The target was a plasmid stabilization protein from Mucilaginibacter.

Target sequence: MAYTLRYAPTALETFDQVSRQLSERWGDVVVEKFKLRTVKVIEAIKESPFIYQSIASNLNVRKAFIHRNCSLFYEVGETTIEILFFWDNRQEPIL

Starting binder sequence: SLEELERFMEEVRRSGGKNVSAFVEVIHLAAERREDEELFREVVEFLAEEAKKSSRFANLIRNFVKVFGESEEYPFAGRLAREVVRLLDQ

Backbone model:
Amino acid sequence: MAYTLRYAPTALETFDQVSRQLSERWGDVVVEKFKLRTVKVIEAIKESPFIYQSIASNLNVRKAFIHRNCSLFYEVGETTIEILFFWDNRQEPIL
Amino acid sequence: SLEELERFMEEVRRSGGKNVSAFVEVIHLAAERREDEELFREVVEFLAEEAKKSSRFANLIRNFVKVFGESEEYPFAGRLAREVVRLLDQ
């Protein structure tokens, strides 16, 4: 039984925001690697929705590392996988 | 800096919440001054006001709560998100 993959509008917007930040800070080579890793991570999620650890505060939400500086958050429902948003981990220790 | 924070807050307002980069910068700049409770309340009230004007921005905030809301890993983001939603739900 296959899950339907969906993207929250904010997933697309935060992907673009992270891509621009990486390009500005680290250059286009890093952005290309980020995009390639993102594709592989999403493919792994489609294949095995529970492959990455859930976050402690919400067992339905899972966190996949794209890069040590970027995480992808997604939610697994009954028949759907929803990509919620991307987040820059370096900024997180400030939070 | 507070000057940078104010600039990004204005960009969030001007864009109707569509400038996600500006929103992200507001969070990080506020976190740099996390001990400033007056600033925290000002930022929360600002974000709640903007989220009331835009369902797309409100949805971003609610997804933020879904991810960070009770997280030990993201305490400032979690607190900020919860407070914004509390004002939205009033």
């Amino acid at each position: 039984m296959a899950y339907t993959l969906r993207y929250a509008p904010t997933a697309l917007e935060t992907f673009d925001q992270v891509s621009r930040q990486l390009s500005e800070r680290w250059g286009d080579v890093v952005v290309e690697k980020f995009k390639l890793r993102t594709v592989k991570v999403i493919e792994a999620i489609k294949e095995s929705p529970f492959i990455y650890q859930s976050i402690a505060s919400n067992l339905n939400v899972r966190k996949a590392f794209i890069h040590r500086n970027c995480s992808l958050f997604y939610e697994v429902g009954e028949t759907t996988i929803e990509i919620l948003f991307f987040w820059d981990n370096r900024q997180e220790p400030i939070l | 800096s507070l000057e940078e924070l104010e600039r990004f807050m204005e960009e969030v307002r001007r864009s109707g919440g569509k400038n996600v980069s500006a929103f992200v910068e507001v969070i990080h700049l506020a976190a740099e001054r996390r001990e400033d409770e007056e600033l925290f309340r000002e930022v929360v009230e600002f974000l709640a006001e903007e989220a009331k004007k835009s369902s797309r921005f409100a949805n971003l905030i609610r997804n933020f709560v879904k991810v960070f809301g009770e997280s030990e890993e993201y305490p400032f983001a979690g607190r900020l998100a919860r407070e914004v939603v509390r004002l939205l739900d009033q």

All structures and binding outcomes here were computed, not measured.

## Design 1

The binder mutations were Glu25→Gln, Val67→Leu and Ala77→Val. Glu25, in helix 2, had hydrogen-bonded to target Gln21, and Val67, in helix 4, had packed against target Phe73 and Phe85. Ala77, in helix 5, had no consistent contact. Checked in silico, the combination looked like a large downgrade. No reliable complex emerged, and the starting binder remained the running best. Leucine may have fitted the aromatic patch poorly, but no single mutation could be blamed.

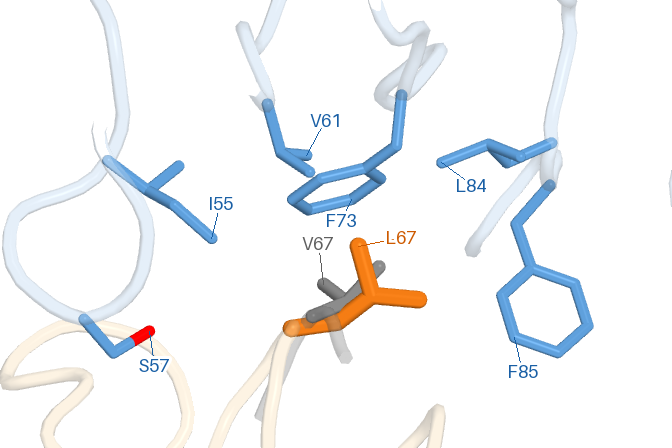
Binder Val67→Leu near target Ile55, Val61, Phe73 and Phe85, with the old side chain gray, the new one orange and target residues blue. These views use one predicted model apiece and draw its polar contacts as dashes; some don't hold up in repeat predictions, and the text doesn't count them.

## Design 2

This design combined Phe64→Val, Lys66→Met and Tyr74→Lys. Phe64 had rested on target Phe85 and Trp87, Lys66 had touched target Val61 and formed a salt bridge with Glu75, and Tyr74 had met target Phe73 and hydrogen-bonded to Lys63. Relative to the running best, the mutations made a poorer predicted binder and were dropped. The binding mode was again uncertain. Losing two aromatic rings and a charge pair at once was a plausible cause.

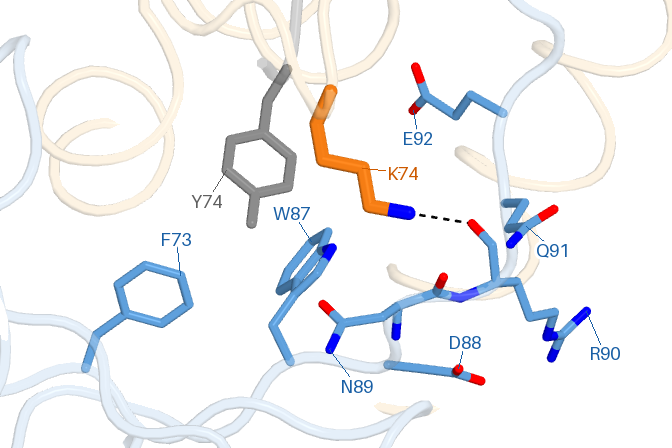
Binder Tyr74→Lys near target Phe73, Trp87 and Asn89.

## Design 3

The mutations were Arg14→Glu, Ala31→Arg and Glu70→Gly. Arg14, in helix 1, had no regular target partner, Ala31 had touched target Ile94, and the loop residue Glu70 had grazed target Ser57. After these changes, the binder was predicted to hold the target far more tightly, and it became the running best.

Arg31 hydrogen-bonded to target Asn89, including its backbone, while positions 14 and 70 gained no contacts. Binder His28 added a hydrogen bond to target Arg90 and Tyr74 reached Asn89, although Phe64 lost target Phe85 and Phe68 lost Phe73. A long hydrogen-bond donor probably suited this polar target loop, but arginine's share of the gain was not isolated.

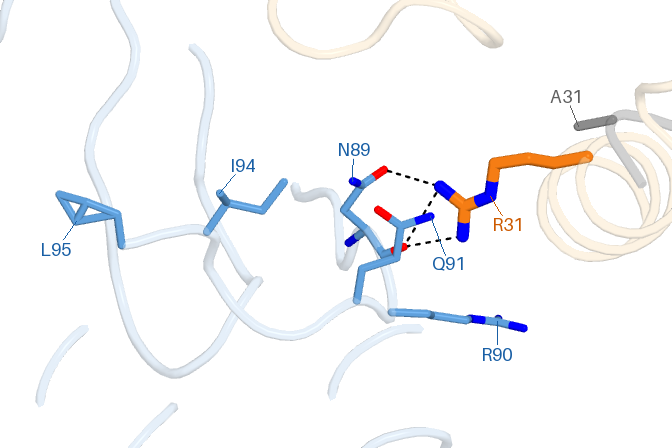
Binder Ala31→Arg near target Asn89, Arg90, Gln91 and Ile94.

## Design 4

His28→Ile and Arg31→Gln both changed helix 2. His28 had packed against target Trp87, Asn89 and Arg90, with hydrogen bonds to Arg90 and the Asp88 backbone, and Arg31 had bonded to Asn89. The variant was expected to bind far more weakly than the running best and was discarded.

Ile28 touched only target Gln91, and Gln31 moved to Gln91, Glu92 and Pro93. Binder Glu25 also lost a salt bridge with target Arg90. Isoleucine's side chain cannot hydrogen-bond, and the pair apparently gave up the hold on the stretch from Trp87 to Arg90.

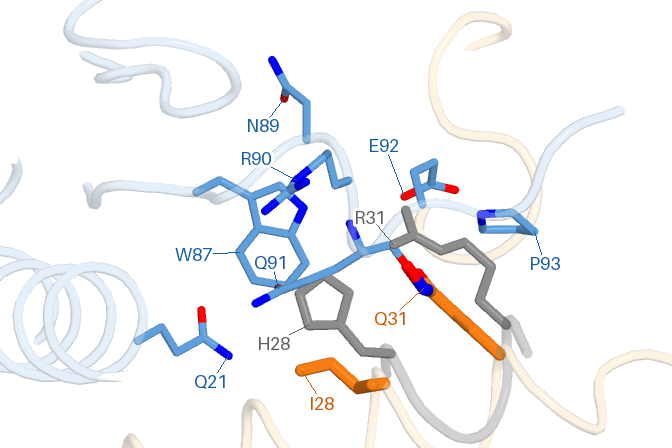
Binder His28→Ile and Arg31→Gln near target Trp87, Asn89, Arg90 and Gln91.

## Design 5

Ala77→Val was tried alone, at a position with no consistent target contact. In silico, it looked like an upgrade, and it joined the running best.

Val77 made no steady contact either, but binder Phe64 regained target Phe85, Phe68 regained Phe73, and Tyr74 reached Trp87. The larger side chain may have supported these aromatic residues from behind. The result also pointed suspicion in design 1 toward the other two mutations.

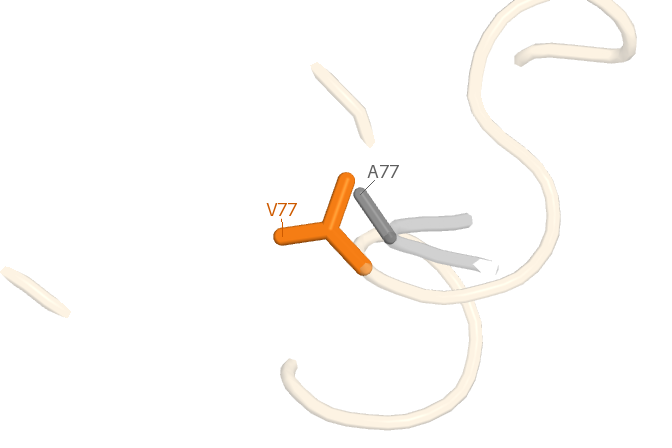
Binder Ala77→Val, with no target residue close enough to draw.

## Design 6

Phe68→Trp enlarged a helix 4 residue that had packed against target Phe73, Phe85 and Trp87. Relative to the running best, it gave an equivalent predicted binder and was not kept.

Trp68 retained all three partners, but the binder shifted, gaining contacts with target Pro9 and Thr14 while Val24 lost target Gln17, Glu25 lost Arg90 and Ile27 lost Trp87. The patch seemed to accept a larger ring by trading contacts elsewhere.

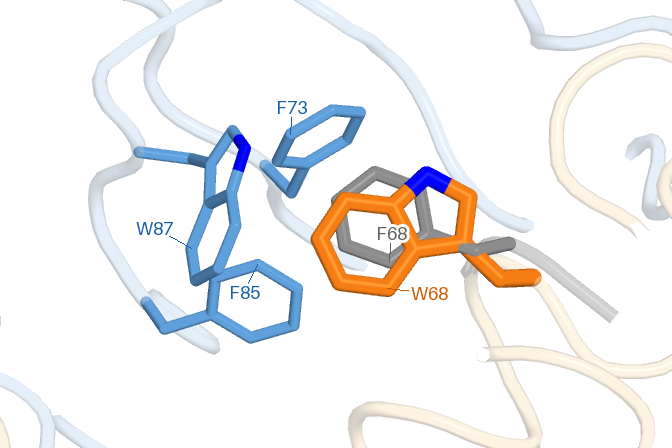
Binder Phe68→Trp near target Phe73, Phe85 and Trp87.

## Design 7

Leu60→Glu replaced a helix 4 residue that had rested on target Thr10. Afterward, the modelled binder held the target more loosely than the running best did, so leucine stayed.

Glu60 still touched Thr10, but binder His28 and Arg31 each lost a contact with target Asn89. A carboxylate probably paid a cost for leaving water at a site better served by a nonpolar side chain.

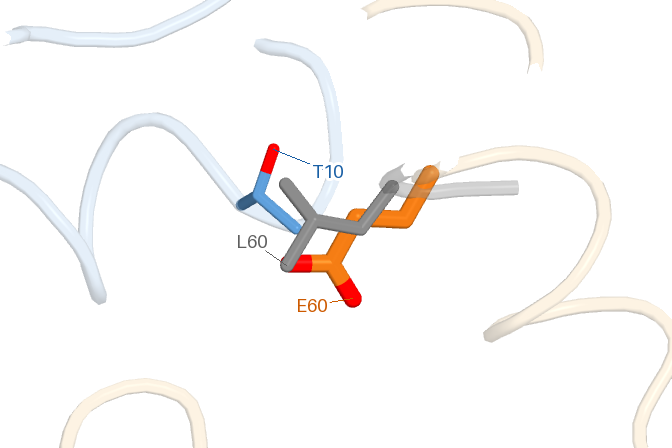
Binder Leu60→Glu beside target Thr10.

## Design 8

Leu60→Phe was paired with Asn63→His. The old residues had touched target Thr10 and Phe85, respectively. The variant was expected to bind more weakly than the running best and was set aside.

Phe60 reached target Thr14 as well as Thr10, and His63 added a hydrogen bond to Thr10 while keeping Phe85. These added contacts did not explain the decline, though two rings a helical turn apart may have crowded the site.

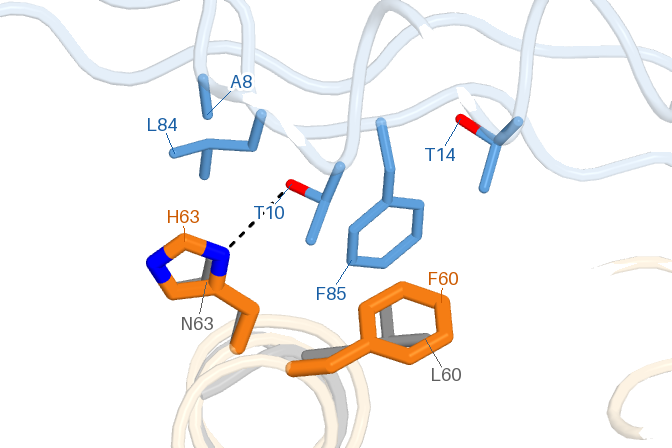
Binder Leu60→Phe and Asn63→His near target Thr10, Thr14 and Phe85.

## Design 9

Ser21→Arg, Val24→Ala and His28→Met ran along one face of helix 2. Ser21 had hydrogen-bonded to target Arg20, Val24 had packed against Gln17 and Trp87, and His28 had engaged the stretch from Trp87 to Arg90. Checked in silico, the trio looked like a downgrade and was not adopted.

The binder shifted: Arg21 lay against target Gln17, Ala24 only brushed Leu95, and Met28 moved to Ile94. Binder Ile27 lost target Trp87, and Arg31 lost its bonds to Asn89. Pulling helix 2 off Trp87 was a likely cause, though the mutations were not separated.

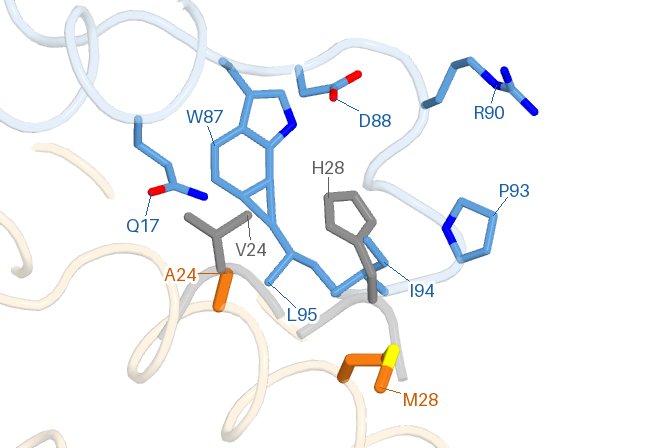
Binder Val24→Ala and His28→Met near target Gln17, Trp87, Arg90 and Ile94.

## Design 10

The mutations were Glu25→Gln, Arg31→Asp and Phe68→Ile. Glu25 had formed a salt bridge with target Arg90, Arg31 had bonded to Asn89, and Phe68 had contacted Phe73, Phe85 and Trp87. Relative to the running best, they made a far poorer predicted binder and were dropped.

Gln25 kept a hydrogen bond to Arg90 without the charge pairing, Asp31 found no regular partner, and Ile68 lost Phe73. Binder His28 also lost its hydrogen bond to target Arg90. Weakening the polar loop contacts and the aromatic patch together probably accounted for the drop.

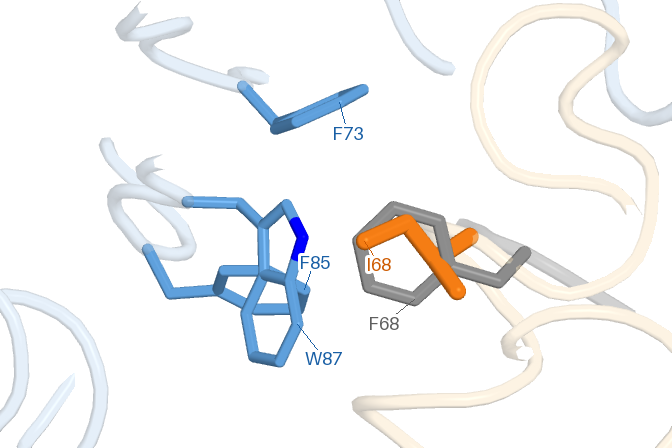
Binder Phe68→Ile near target Phe73, Phe85 and Trp87.

## Design 11

Asn63→Ala and Phe64→Leu shrank neighbors in helix 4. Both had touched target Phe85, and Phe64 had also touched Trp87. After the pair, the binder was predicted to hold the target more tightly, and it became the running best.

Ala63 and Leu64 kept those partners. The backbone of binder Val67 gained a hydrogen bond to target Ser57, Ser21 packed against target Gln17, and Arg56 against Glu13. Compact nonpolar side chains may have let the helix seat better. His28 and Arg31 lost some of their contacts with target Asn89 and Arg90, suggesting that those particular interactions were negotiable.

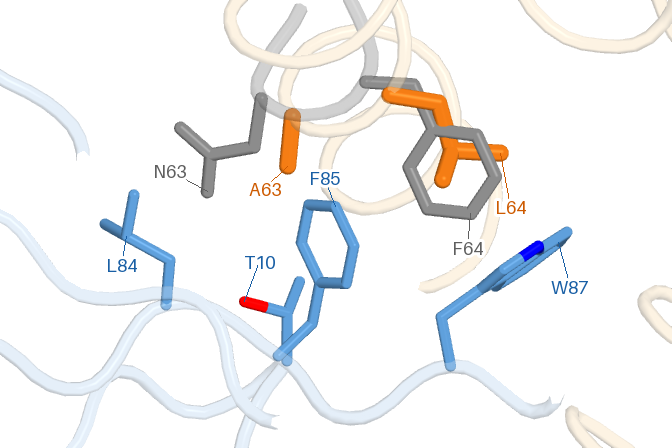
Binder Asn63→Ala and Phe64→Leu near target Thr10, Phe85 and Trp87.

## Design 12

Arg56→Lys changed the helix 4 residue that had packed against target Glu13 and formed a salt bridge with it. The variant was expected to bind about as tightly as the running best and was not kept. Lys56 preserved both interactions, suggesting that either long, positive side chain would serve.

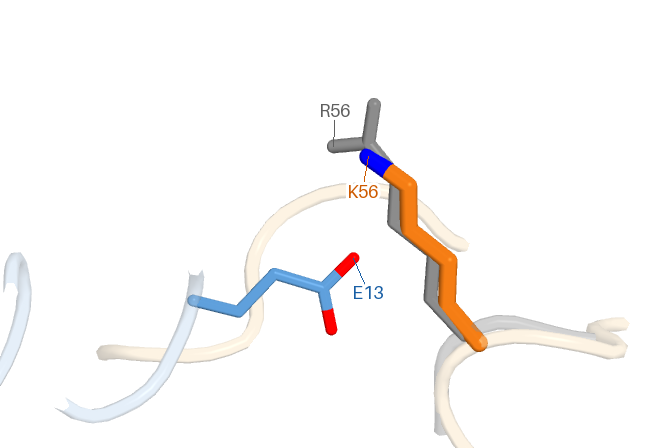
Binder Arg56→Lys beside target Glu13.

## Design 13

Ser1→Gly altered the binder's N-terminus, which had no lasting target contact. In silico, it looked like a wash, and serine stayed. Gly1 was also off the interface, which probably explained the lack of effect.

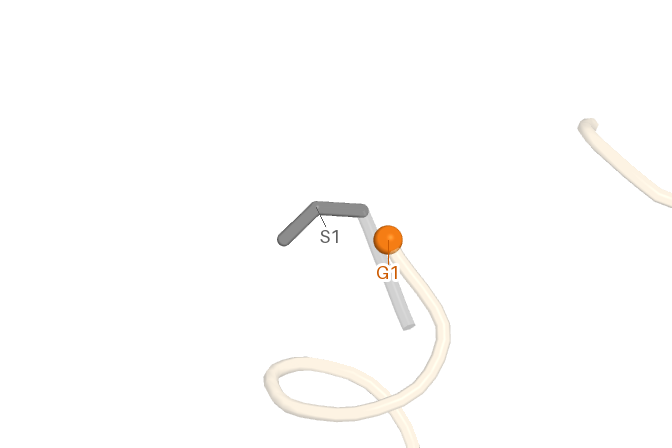
Binder Ser1→Gly, with no target residue close enough to draw.

## Design 14

Glu45→Arg accompanied Arg56→Lys. Glu45, in helix 3, had no regular target partner, while Arg56 had paired with target Glu13. Relative to the running best, they gave an equivalent predicted binder and were left out. Lys56 kept the salt bridge and Arg45 found no partner, so the charge reversal appeared not to matter.

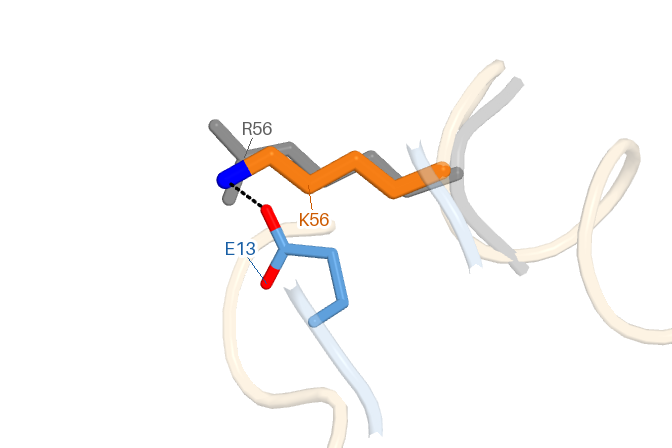
Binder Arg56→Lys beside target Glu13.

## Design 15

Asn59→Asp put a charge on a helix 4 residue that had only skimmed target Thr10. After it, the modelled binder held the target more loosely than the running best did, so asparagine stayed.

Asp59 made no consistent contact, and binder Ser21 lost its packing on target Gln17. Together with Leu60→Glu, this suggested that acids were unwelcome here, perhaps because target Glu13 lay nearby.

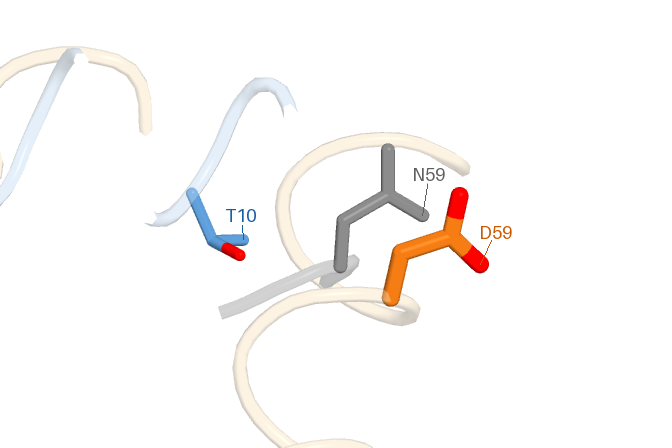
Binder Asn59→Asp near target Thr10.

## Design 16

Arg56→Lys was combined with Phe57→Tyr. Arg56 had paired with target Glu13, whereas binder Phe57 had no steady contact. The variant was expected to bind about as tightly as the running best and was not adopted. Lys56 again held Glu13, and the added hydroxyl of Tyr57 apparently found nothing to bind on the target.

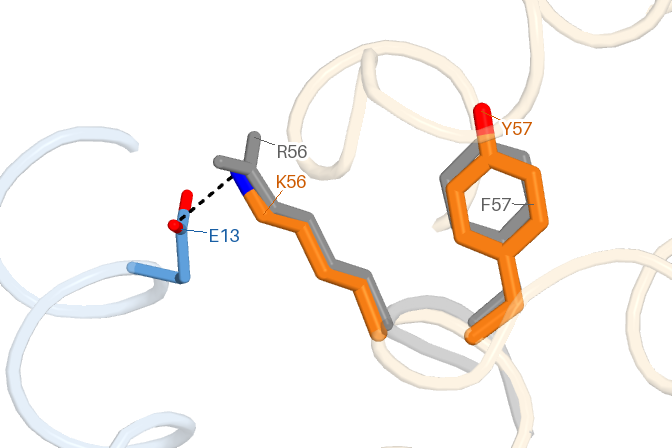
Binder Arg56→Lys beside target Glu13.

## Design 17

The mutations were Phe68→Arg and Val77→Ala. Phe68 had packed against target Phe73, Phe85 and Trp87, and Val77 by now also touched Trp87. Checked in silico, the pair looked like a large downgrade and was discarded.

No dependable complex was predicted. Placing a charge in the aromatic patch was probably costly, and the return to Ala77 undid an earlier gain.

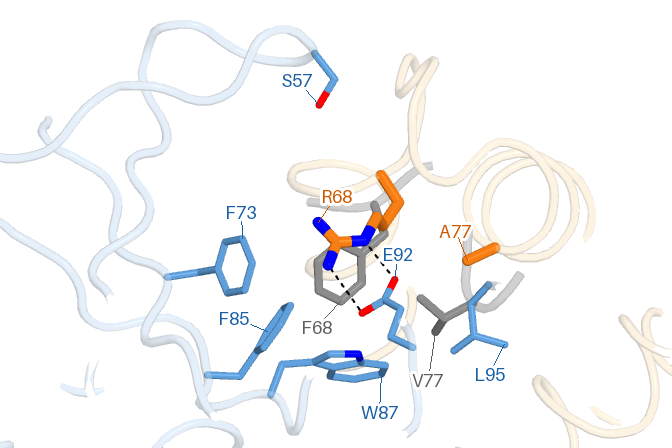
Binder Phe68→Arg and Val77→Ala near target Phe73, Phe85 and Trp87.

## Design 18

Glu6→Arg and Phe8→Tyr in helix 1 were combined with Ile61→Met in helix 4. None of these binder residues had regularly touched the target. Relative to the running best, they gave an equivalent predicted binder and were not kept. The replacements also stayed off the interface, the likely reason that little changed.

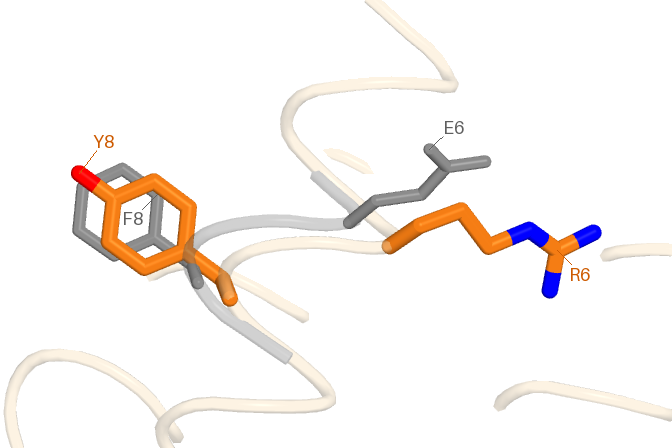
Binder Glu6→Arg and Phe8→Tyr, with no target residue close enough to draw.

## The best design

Design 11 was the best overall, carrying Arg14→Glu, Ala31→Arg, Asn63→Ala, Phe64→Leu, Glu70→Gly and Ala77→Val. Its interface was modelled with confidence, and it was predicted to bind far better than the starting binder.

Final binder sequence: SLEELERFMEEVRESGGKNVSAFVEVIHLARERREDEELFREVVEFLAEEAKKSSRFANLIRALVKVFGGSEEYPFVGRLAREVVRLLDQ

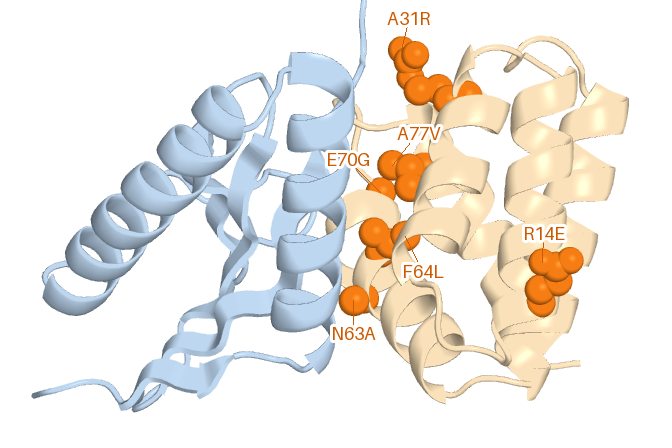
The whole final complex, with the target pale blue, the binder pale orange and side chains that differ from the start as orange spheres.

## What the target wants

The predictions favored nonpolar cover for the strand residues Phe73, Phe85 and Trp87 of the target. Binder Ala63, Leu64, Val67, Phe68 and Tyr74 supplied it, with Val24, Ile27, His28 and Val77 closing around Trp87. Position 68 did best with an aromatic ring, 63 and 64 did well as a compact nonpolar pair, and valine outperformed alanine at 77.

Around that core, the favored design paired binder Glu25 and His28 with target Arg90, and kept Arg31 against the same loop, finally at Gln91. Binder Lys66 met target Glu75, and Tyr74 hydrogen-bonded to target Lys63. Along the target helix, binder Ser21 bonded to Arg20, Leu60 covered Thr10, and either arginine or lysine at 56 paired with Glu13.

The predictions argued against acids at binder positions 59 and 60. They also disfavored paired rings at 60 and 63, a nonaromatic residue at 68, and replacing His28 or Arg31, although that evidence came only from combined mutations.